The target is a helix-turn-helix domain-containing protein from Streptomyces: MSIRLRTDAFRELAQTHGHLTMQQQATAAGLGIGTISRLRSGEPAGQRAVAALLTVYGVEFDDLFQVTATVPAPRKPVAV

The starting binder is a nanobody, numbered sequentially along its chain: QVQLQESGGGLVQAGGSLRLSCAASERSALIRNVGWFRQGPGKEREFAAAIKWSNGRTYYADSVKGRFTISRDNDKNTVYLQMNSLKPDDTAVYYCAALLITGPSDPSVAGNYAYWGQGTQVTVSS

Predicted starting complex, target first:
Amino acid sequence: MSIRLRTDAFRELAQTHGHLTMQQQATAAGLGIGTISRLRSGEPAGQRAVAALLTVYGVEFDDLFQVTATVPAPRKPVAV
Amino acid sequence: QVQLQESGGGLVQAGGSLRLSCAASERSALIRNVGWFRQGPGKEREFAAAIKWSNGRTYYADSVKGRFTISRDNDKNTVYLQMNSLKPDDTAVYYCAALLITGPSDPSVAGNYAYWGQGTQVTVSS
């Protein structure tokens, strides 16, 4: 099992907070831009990233994350 | 912008059943809950039921527990309210509403909901 970002929800939520670029998203969350890029690409989220993003946006876990089987979902290139 | 459309209201005898539908114009990633509120004659609007969009968790007002069942069909972007054992006191305009993940989280508070339908009249005769 792995935790993955709900990428459409994250994009909309970040937009509402004025976090329009991956750099802005990373800065707001105290995370590296590479971490944001990997999360938006569907890679598994670690505990620190989960806590940071829930805190920044003030949402519940299942609003922003989903628990999936360990087989990764197919990826798409992420552009900001 | 989510547009909500209620349907299924009407006249029904006490003890009868009615099923309301709330169709959303699109699936929005920001929806946390879809809820039903009702406003009877001369009363304030009150919470009836809500369902969490992501996992199907349900919430009910005490006045409808055991009689009403909220459900969803994710493929059709539609939420249903099955109302059984209807009483004259259930007479009201029923409103569908959407609560977003960007706002307060309590699904029982009408003020937390960002988008509202037009309402559908339910009349329960004795």

All structures and binding effects here are model predictions, so experiments might show something different.

The first round swaps L to Q at position 30, in the binder's CDR1. The starting design, which serves as the parent, cannot be placed reliably on the target, so L30 has no known partner. Following this swap, the binder is predicted to bind about as tightly as before. Its placement remains uncertain, and the parent stays.

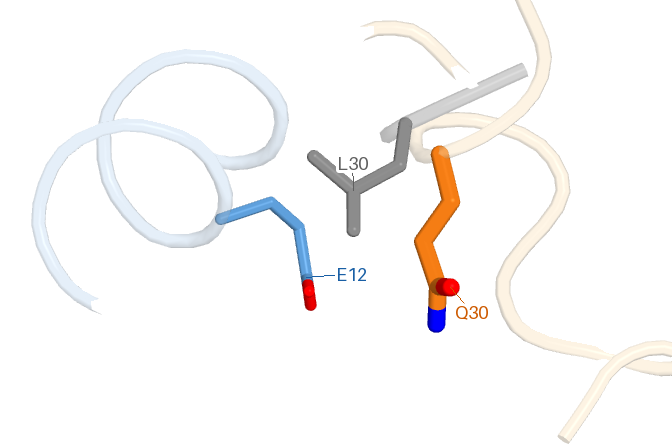
L to Q at position 30 near target E12, with the parent overlaid on the variant's pose, the old side chain gray, the new one orange and target residues blue. The close-ups each come from a single predicted structure, whose polar contacts are dashed; the description keeps to bonds found in a majority of the models.

The next round swaps R to M at position 32 in CDR1, and T to Q at position 102 and S to Y at position 105 in CDR3. None has an established contact. In this model, the swaps appear to leave the binder worse at binding. There is still no dependable pose to explain why, and they are dropped.

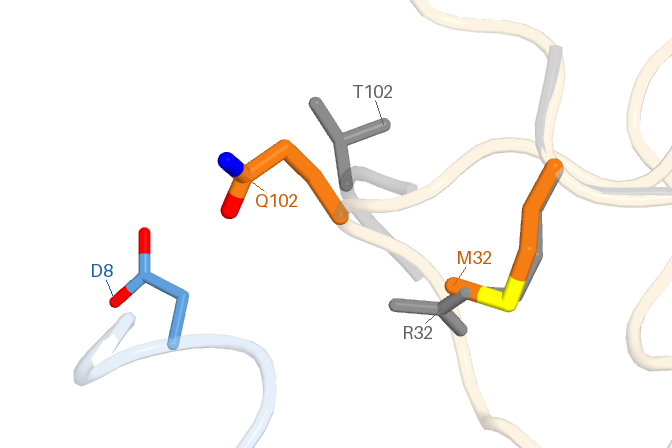
The swaps at positions 32 and 102 with target D8, the parent overlaid on the variant's pose.

In CDR2, round three swaps K to R at position 52 and S to N at position 54, again without known partners. Should the binder carry both, its affinity is expected to rise. A defined pose now emerges: R52 forms salt bridges with target E60, D62 and D63, while N54 rests against target R6 and D62 and hydrogen-bonds to the D62 backbone. Arginine's broad charged tip plausibly suits this acidic cluster, though the credit belongs to the pair. The variant becomes the parent.

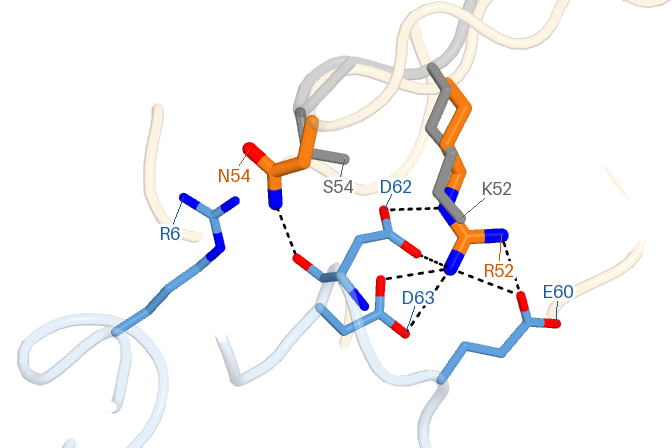
The swaps at positions 52 and 54 with target R6, E60, D62 and D63.

Round four swaps R to Y at position 52, replacing the residue that pairs with those three acids. The modelled interface is likely about as good as the parent's. Y52 lies against target D62 and hydrogen-bonds to the side chain and backbone of D63. Binder N55 gains a hydrogen bond to target D62, and binder A29 meets target A9. These contacts may offset the lost salt bridges, but the parent keeps R52.

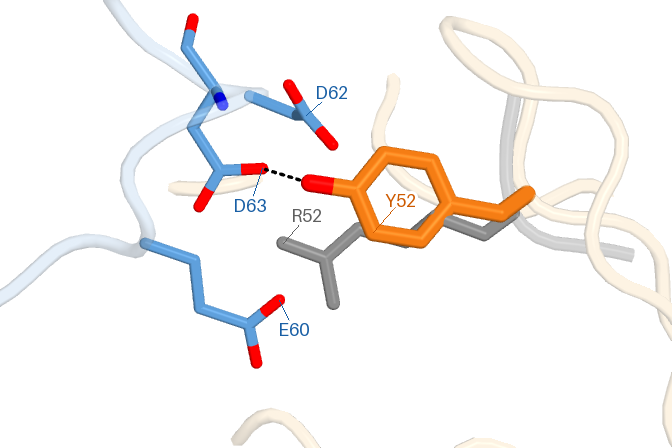
R to Y at position 52 with target E60, D62 and D63.

Round five swaps L to K at position 30, where the leucine leans on target E12. The swap is predicted to be unfavorable for binding and is discarded. K30 still touches E12 but forms no salt bridge, so it may give up a nonpolar surface without gaining a charge partner.

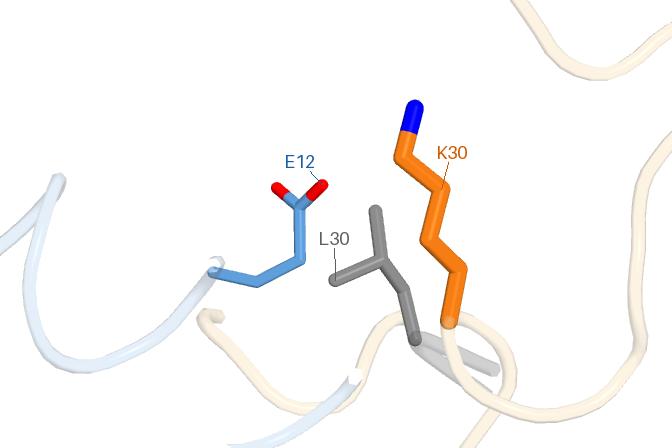
L to K at position 30 with target E12.

Round six swaps L to H at position 30 and N to K at position 55 in CDR2. The old residues contact target E12 and D62, respectively. When both swaps enter the parent, predicted binding weakens. The pose becomes uncertain, leaving no contacts to assign blame, and neither is kept.

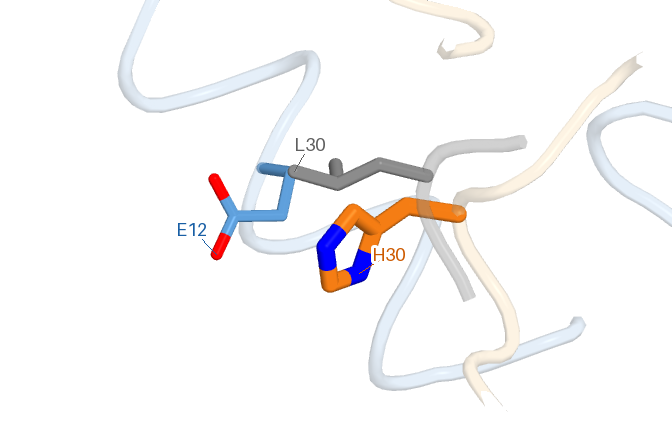
L to H at position 30 with target E12.

Round seven swaps T to F at position 102, where threonine only grazes target L13 and T16. Following this swap, the binder is expected to bind less tightly. Yet F102 sits more fully against both residues, and binder A29 reaches target A9. The added contacts do not explain the decline, and T102 stays.

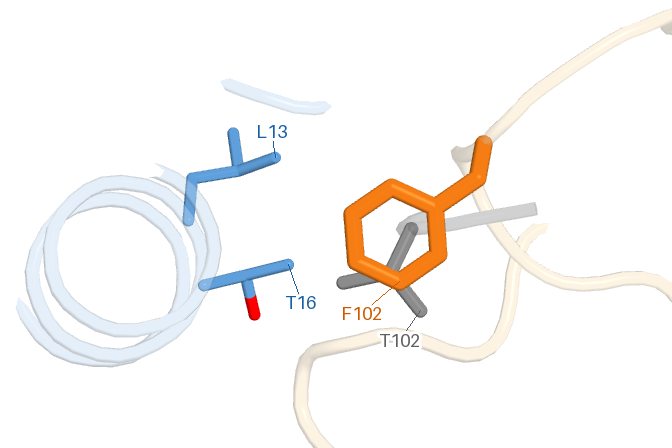
T to F at position 102 with target L13 and T16.

Round eight swaps L to Y at position 30, beside target E12, and I to L at position 101, where the CDR3 isoleucine touches target A9, L13 and D63. In this model, the pair appears to leave the binder far worse at binding. No reliable pose survives. Either tyrosine's bulk or leucine's different branching could disturb the fit, and both are dropped.

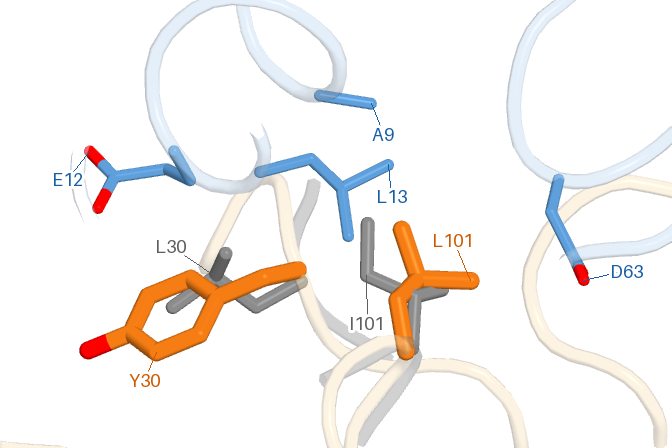
The swaps at positions 30 and 101 with target A9, E12, L13 and D63.

Round nine swaps R to D at position 32, N to K at position 55 and I to L at position 101. R32 forms a salt bridge with target D63, N55 touches target D62, and I101 meets target A9, L13 and D63. Should the binder carry all three, its predicted affinity falls sharply. It can no longer be placed with confidence, and the parent stands. Repulsion between binder D32 and target D63 is plausible, but the other swaps have also appeared in weaker variants.

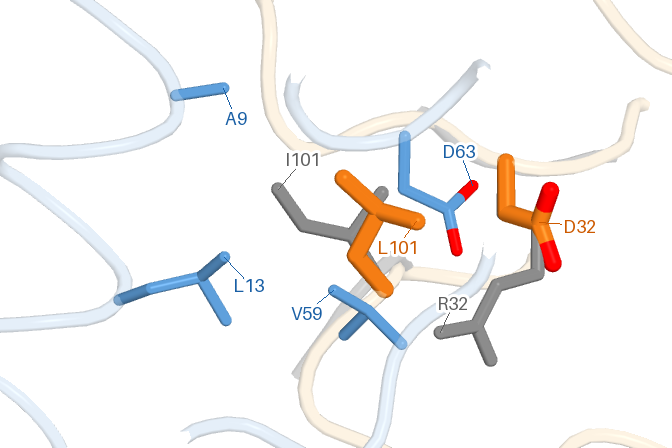
The swaps at positions 32 and 101 with target A9, L13, V59 and D63, the variant overlaid on the parent's pose.

Round ten swaps I to M at position 101 alone, again facing target A9, L13 and D63. The modelled interface is likely far better than the parent's. M101 keeps L13 and D63 and trades A9 for target V59. In CDR1, A29 now meets target A9, while the A29 backbone and S28 hydrogen-bond to target E12. Methionine's flexible, unbranched chain probably fits between L13 and V59 in a way that lets CDR1 settle. This variant becomes the parent.

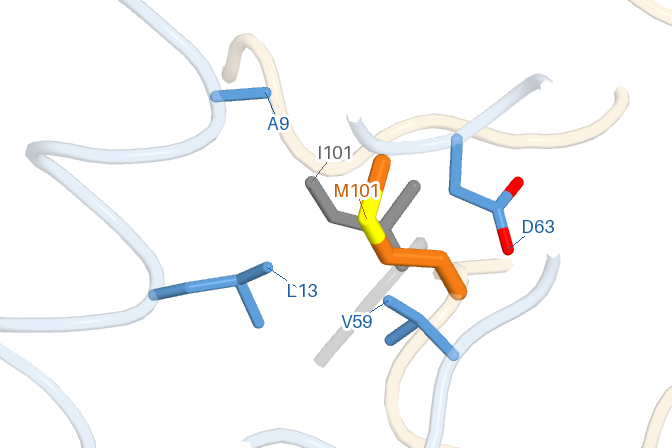
I to M at position 101 with target A9, L13, V59 and D63.

Round eleven swaps S to T at position 28, R to Y at position 52 and W to V at position 53. S28 hydrogen-bonds to target E12, R52 pairs with target E60, D62 and D63, and W53, in CDR2, has no lasting contact. Together the swaps are predicted to be favorable for binding, and all are carried forward. T28 retains the E12 bond, and V53 stays clear of the target. Y52 lies against D62 and hydrogen-bonds to E60 and to D63, including its backbone. Binder R32 adds a salt bridge to E60, and binder N55 contacts and hydrogen-bonds to D62. This wider network may explain the gain, but tyrosine alone was neutral earlier, so no single swap can claim it.

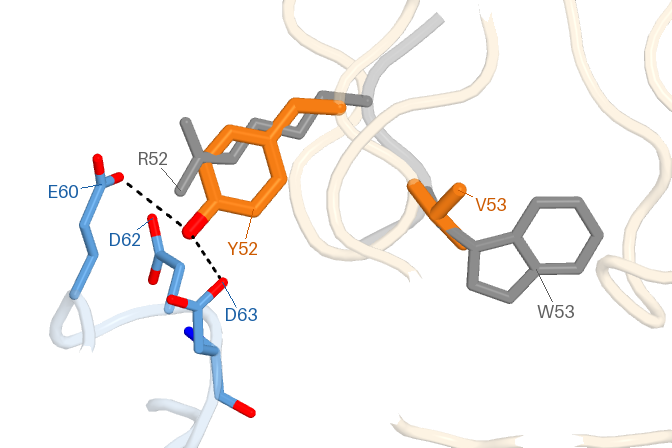
The swaps at positions 52 and 53 with target E60, D62 and D63.

Round twelve swaps Y to K at position 52, M to I at position 101 and A to P at position 110 in CDR3. Y52 engages the target's acidic cluster, M101 touches target L13, V59 and D63, and A110 has no steady partner. When these enter the parent, computed binding weakens, so they are dropped. K52 forms salt bridges with target E60 and D62, and binder S105 hydrogen-bonds to E60, but binder N55 loses D62. I101 reaches the same residues as methionine, and P110 makes no steady contact. New charge pairs apparently do not make up for the altered fit.

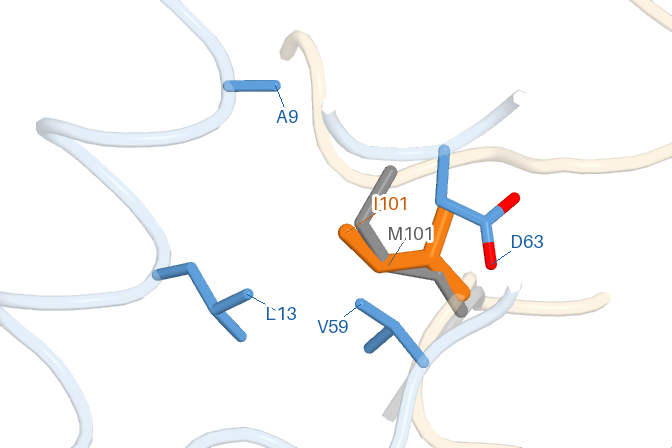
M to I at position 101 with target A9, L13, V59 and D63.

Round thirteen swaps L to V at position 30, R to V at position 32 and Y to H at position 52. L30 touches target E12 and L13, while R32 and Y52 both bond to target E60 and D63. Following these swaps, the binder is predicted to bind much less tightly. V30 misses L13, V32 merely touches D63, and H52 keeps D62 contact and a D63 hydrogen bond but loses E60. The shorter side chains probably cannot span the site, and the parent stays.

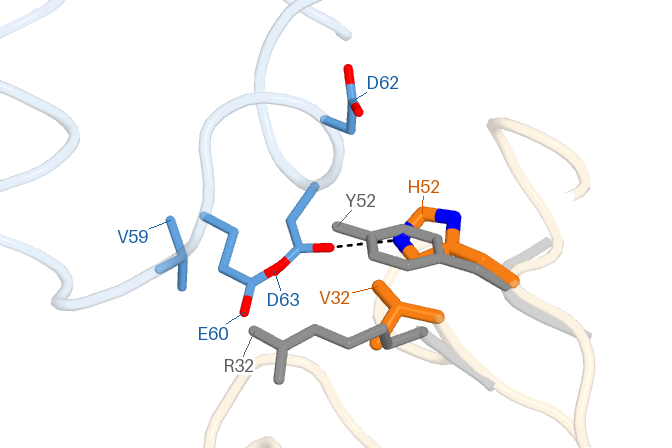
The swaps at positions 32 and 52 with target V59, E60, D62 and D63.

Round fourteen swaps T to H at position 28, M to F at position 101 and S to H at position 105. T28 bonds to target E12, M101 meets target L13, V59 and D63, and S105 brushes target E60. In this model, the swaps appear to leave the binder far worse at binding, and none is kept. F101 adds target A9 and H105 skims D63, but H28 and the binder's A29 backbone lose their bonds to E12. Binder Y52 also loses its E60 bond, and R32 sits less closely against E60. The bulky rings may push the loops out of register.

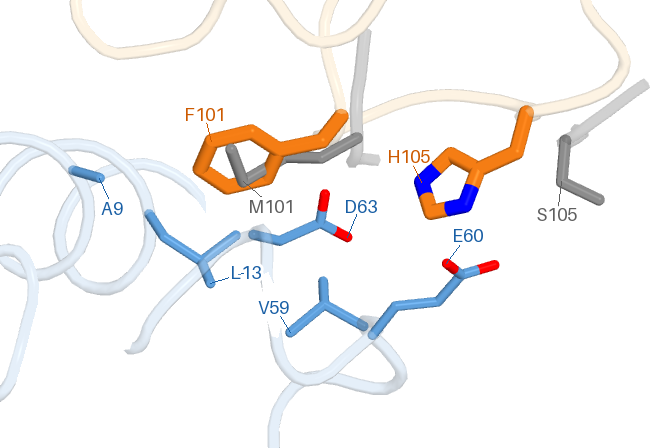
The swaps at positions 101 and 105 with target A9, L13, V59, E60 and D63.

Round fifteen swaps T to N at position 28, R to S at position 32 and N to D at position 54. T28 bonds to target E12, R32 to target E60 and D63, and N54, which touches target R6, to the D62 backbone. Should the binder carry these swaps, its affinity is expected to fall steeply. The pose becomes unreliable, perhaps because the binder loses a positive charge and gains a negative one beside an acidic patch. The parent is retained.

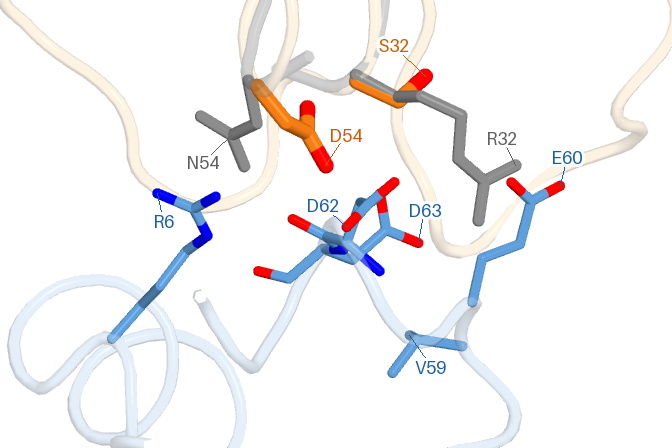
The swaps at positions 32 and 54 with target R6, E60, D62 and D63, the variant overlaid on the parent's pose.

Round sixteen swaps T to R at position 28, R to N at position 32 and N to E at position 54, replacing the same partners of target E12, R6 and the acidic cluster. The modelled interface is likely far worse than the parent's. Again no dependable pose forms, and the swaps are dropped. An arginine at 28 does not appear to compensate for the same charge changes at 32 and 54.

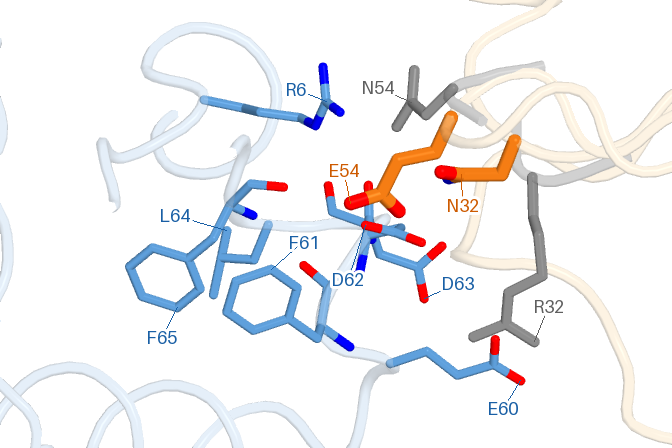
The swaps at positions 32 and 54 with target R6, E60, D62 and D63 among others, the variant overlaid on the parent's pose.

Round seventeen swaps L to I at position 30, Y to T at position 52 and N to H at position 55. L30 touches target E12 and L13, Y52 bonds to target E60 and D63, and N55 bonds to target D62. The combination is predicted to be strongly unfavorable for binding and is discarded. I30 keeps both contacts, but T52 has no steady partner and H55 touches D62 without a hydrogen bond. Binder R32 loses its E60 salt bridge, and M101 trades target L13 and V59 for A9. A loosened CDR2 may shift the whole interface.

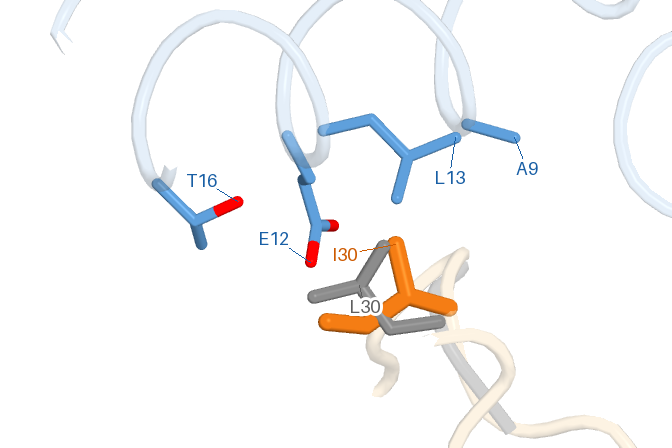
L to I at position 30 with target A9, E12, L13 and T16.

The best design is the one from round eleven, with T28, Y52, V53, N54 and M101, and it is predicted to bind far better than the start: QVQLQESGGGLVQAGGSLRLSCAASERTALIRNVGWFRQGPGKEREFAAAIYVNNGRTYYADSVKGRFTISRDNDKNTVYLQMNSLKPDDTAVYYCAALLMTGPSDPSVAGNYAYWGQGTQVTVSS

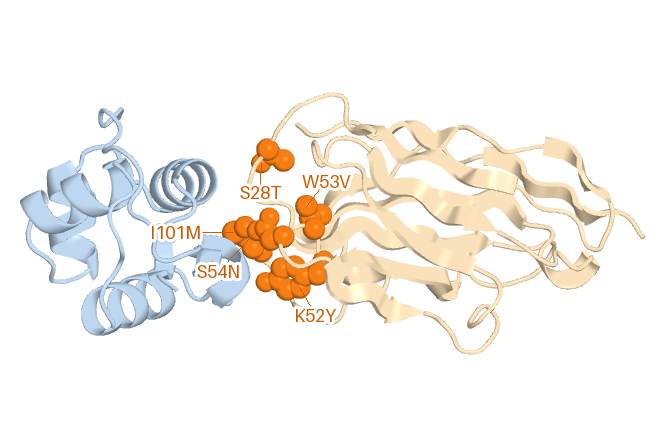
The final complex, with the target pale blue, the binder pale orange and side chains that differ from the start as orange spheres.

The predictions favor a binder that grips the target's acidic cluster and its neighboring nonpolar residues together. Target E60, D62 and D63 are served by a long positive side chain at binder position 32, tyrosine or arginine at 52, and neutral hydrogen-bonding asparagines at 54 and 55. Flexible, hydrophobic methionine at 101 suits target L13 and V59 and gives the clearest gain from a single swap. Along the target helix, a small hydroxyl side chain at 28 and the A29 backbone bond to E12, A29 rests against D8 and A9, and L30 covers E12 and L13.

The predictions disfavor lysine at 30 and phenylalanine at 102, each tested alone. With less certainty, because the swaps come in groups, they also argue against removing R32, placing acids at 32 or 54, shortening the side chain at 52, replacing N55, and putting large residues at 28 or leucine or phenylalanine at 101.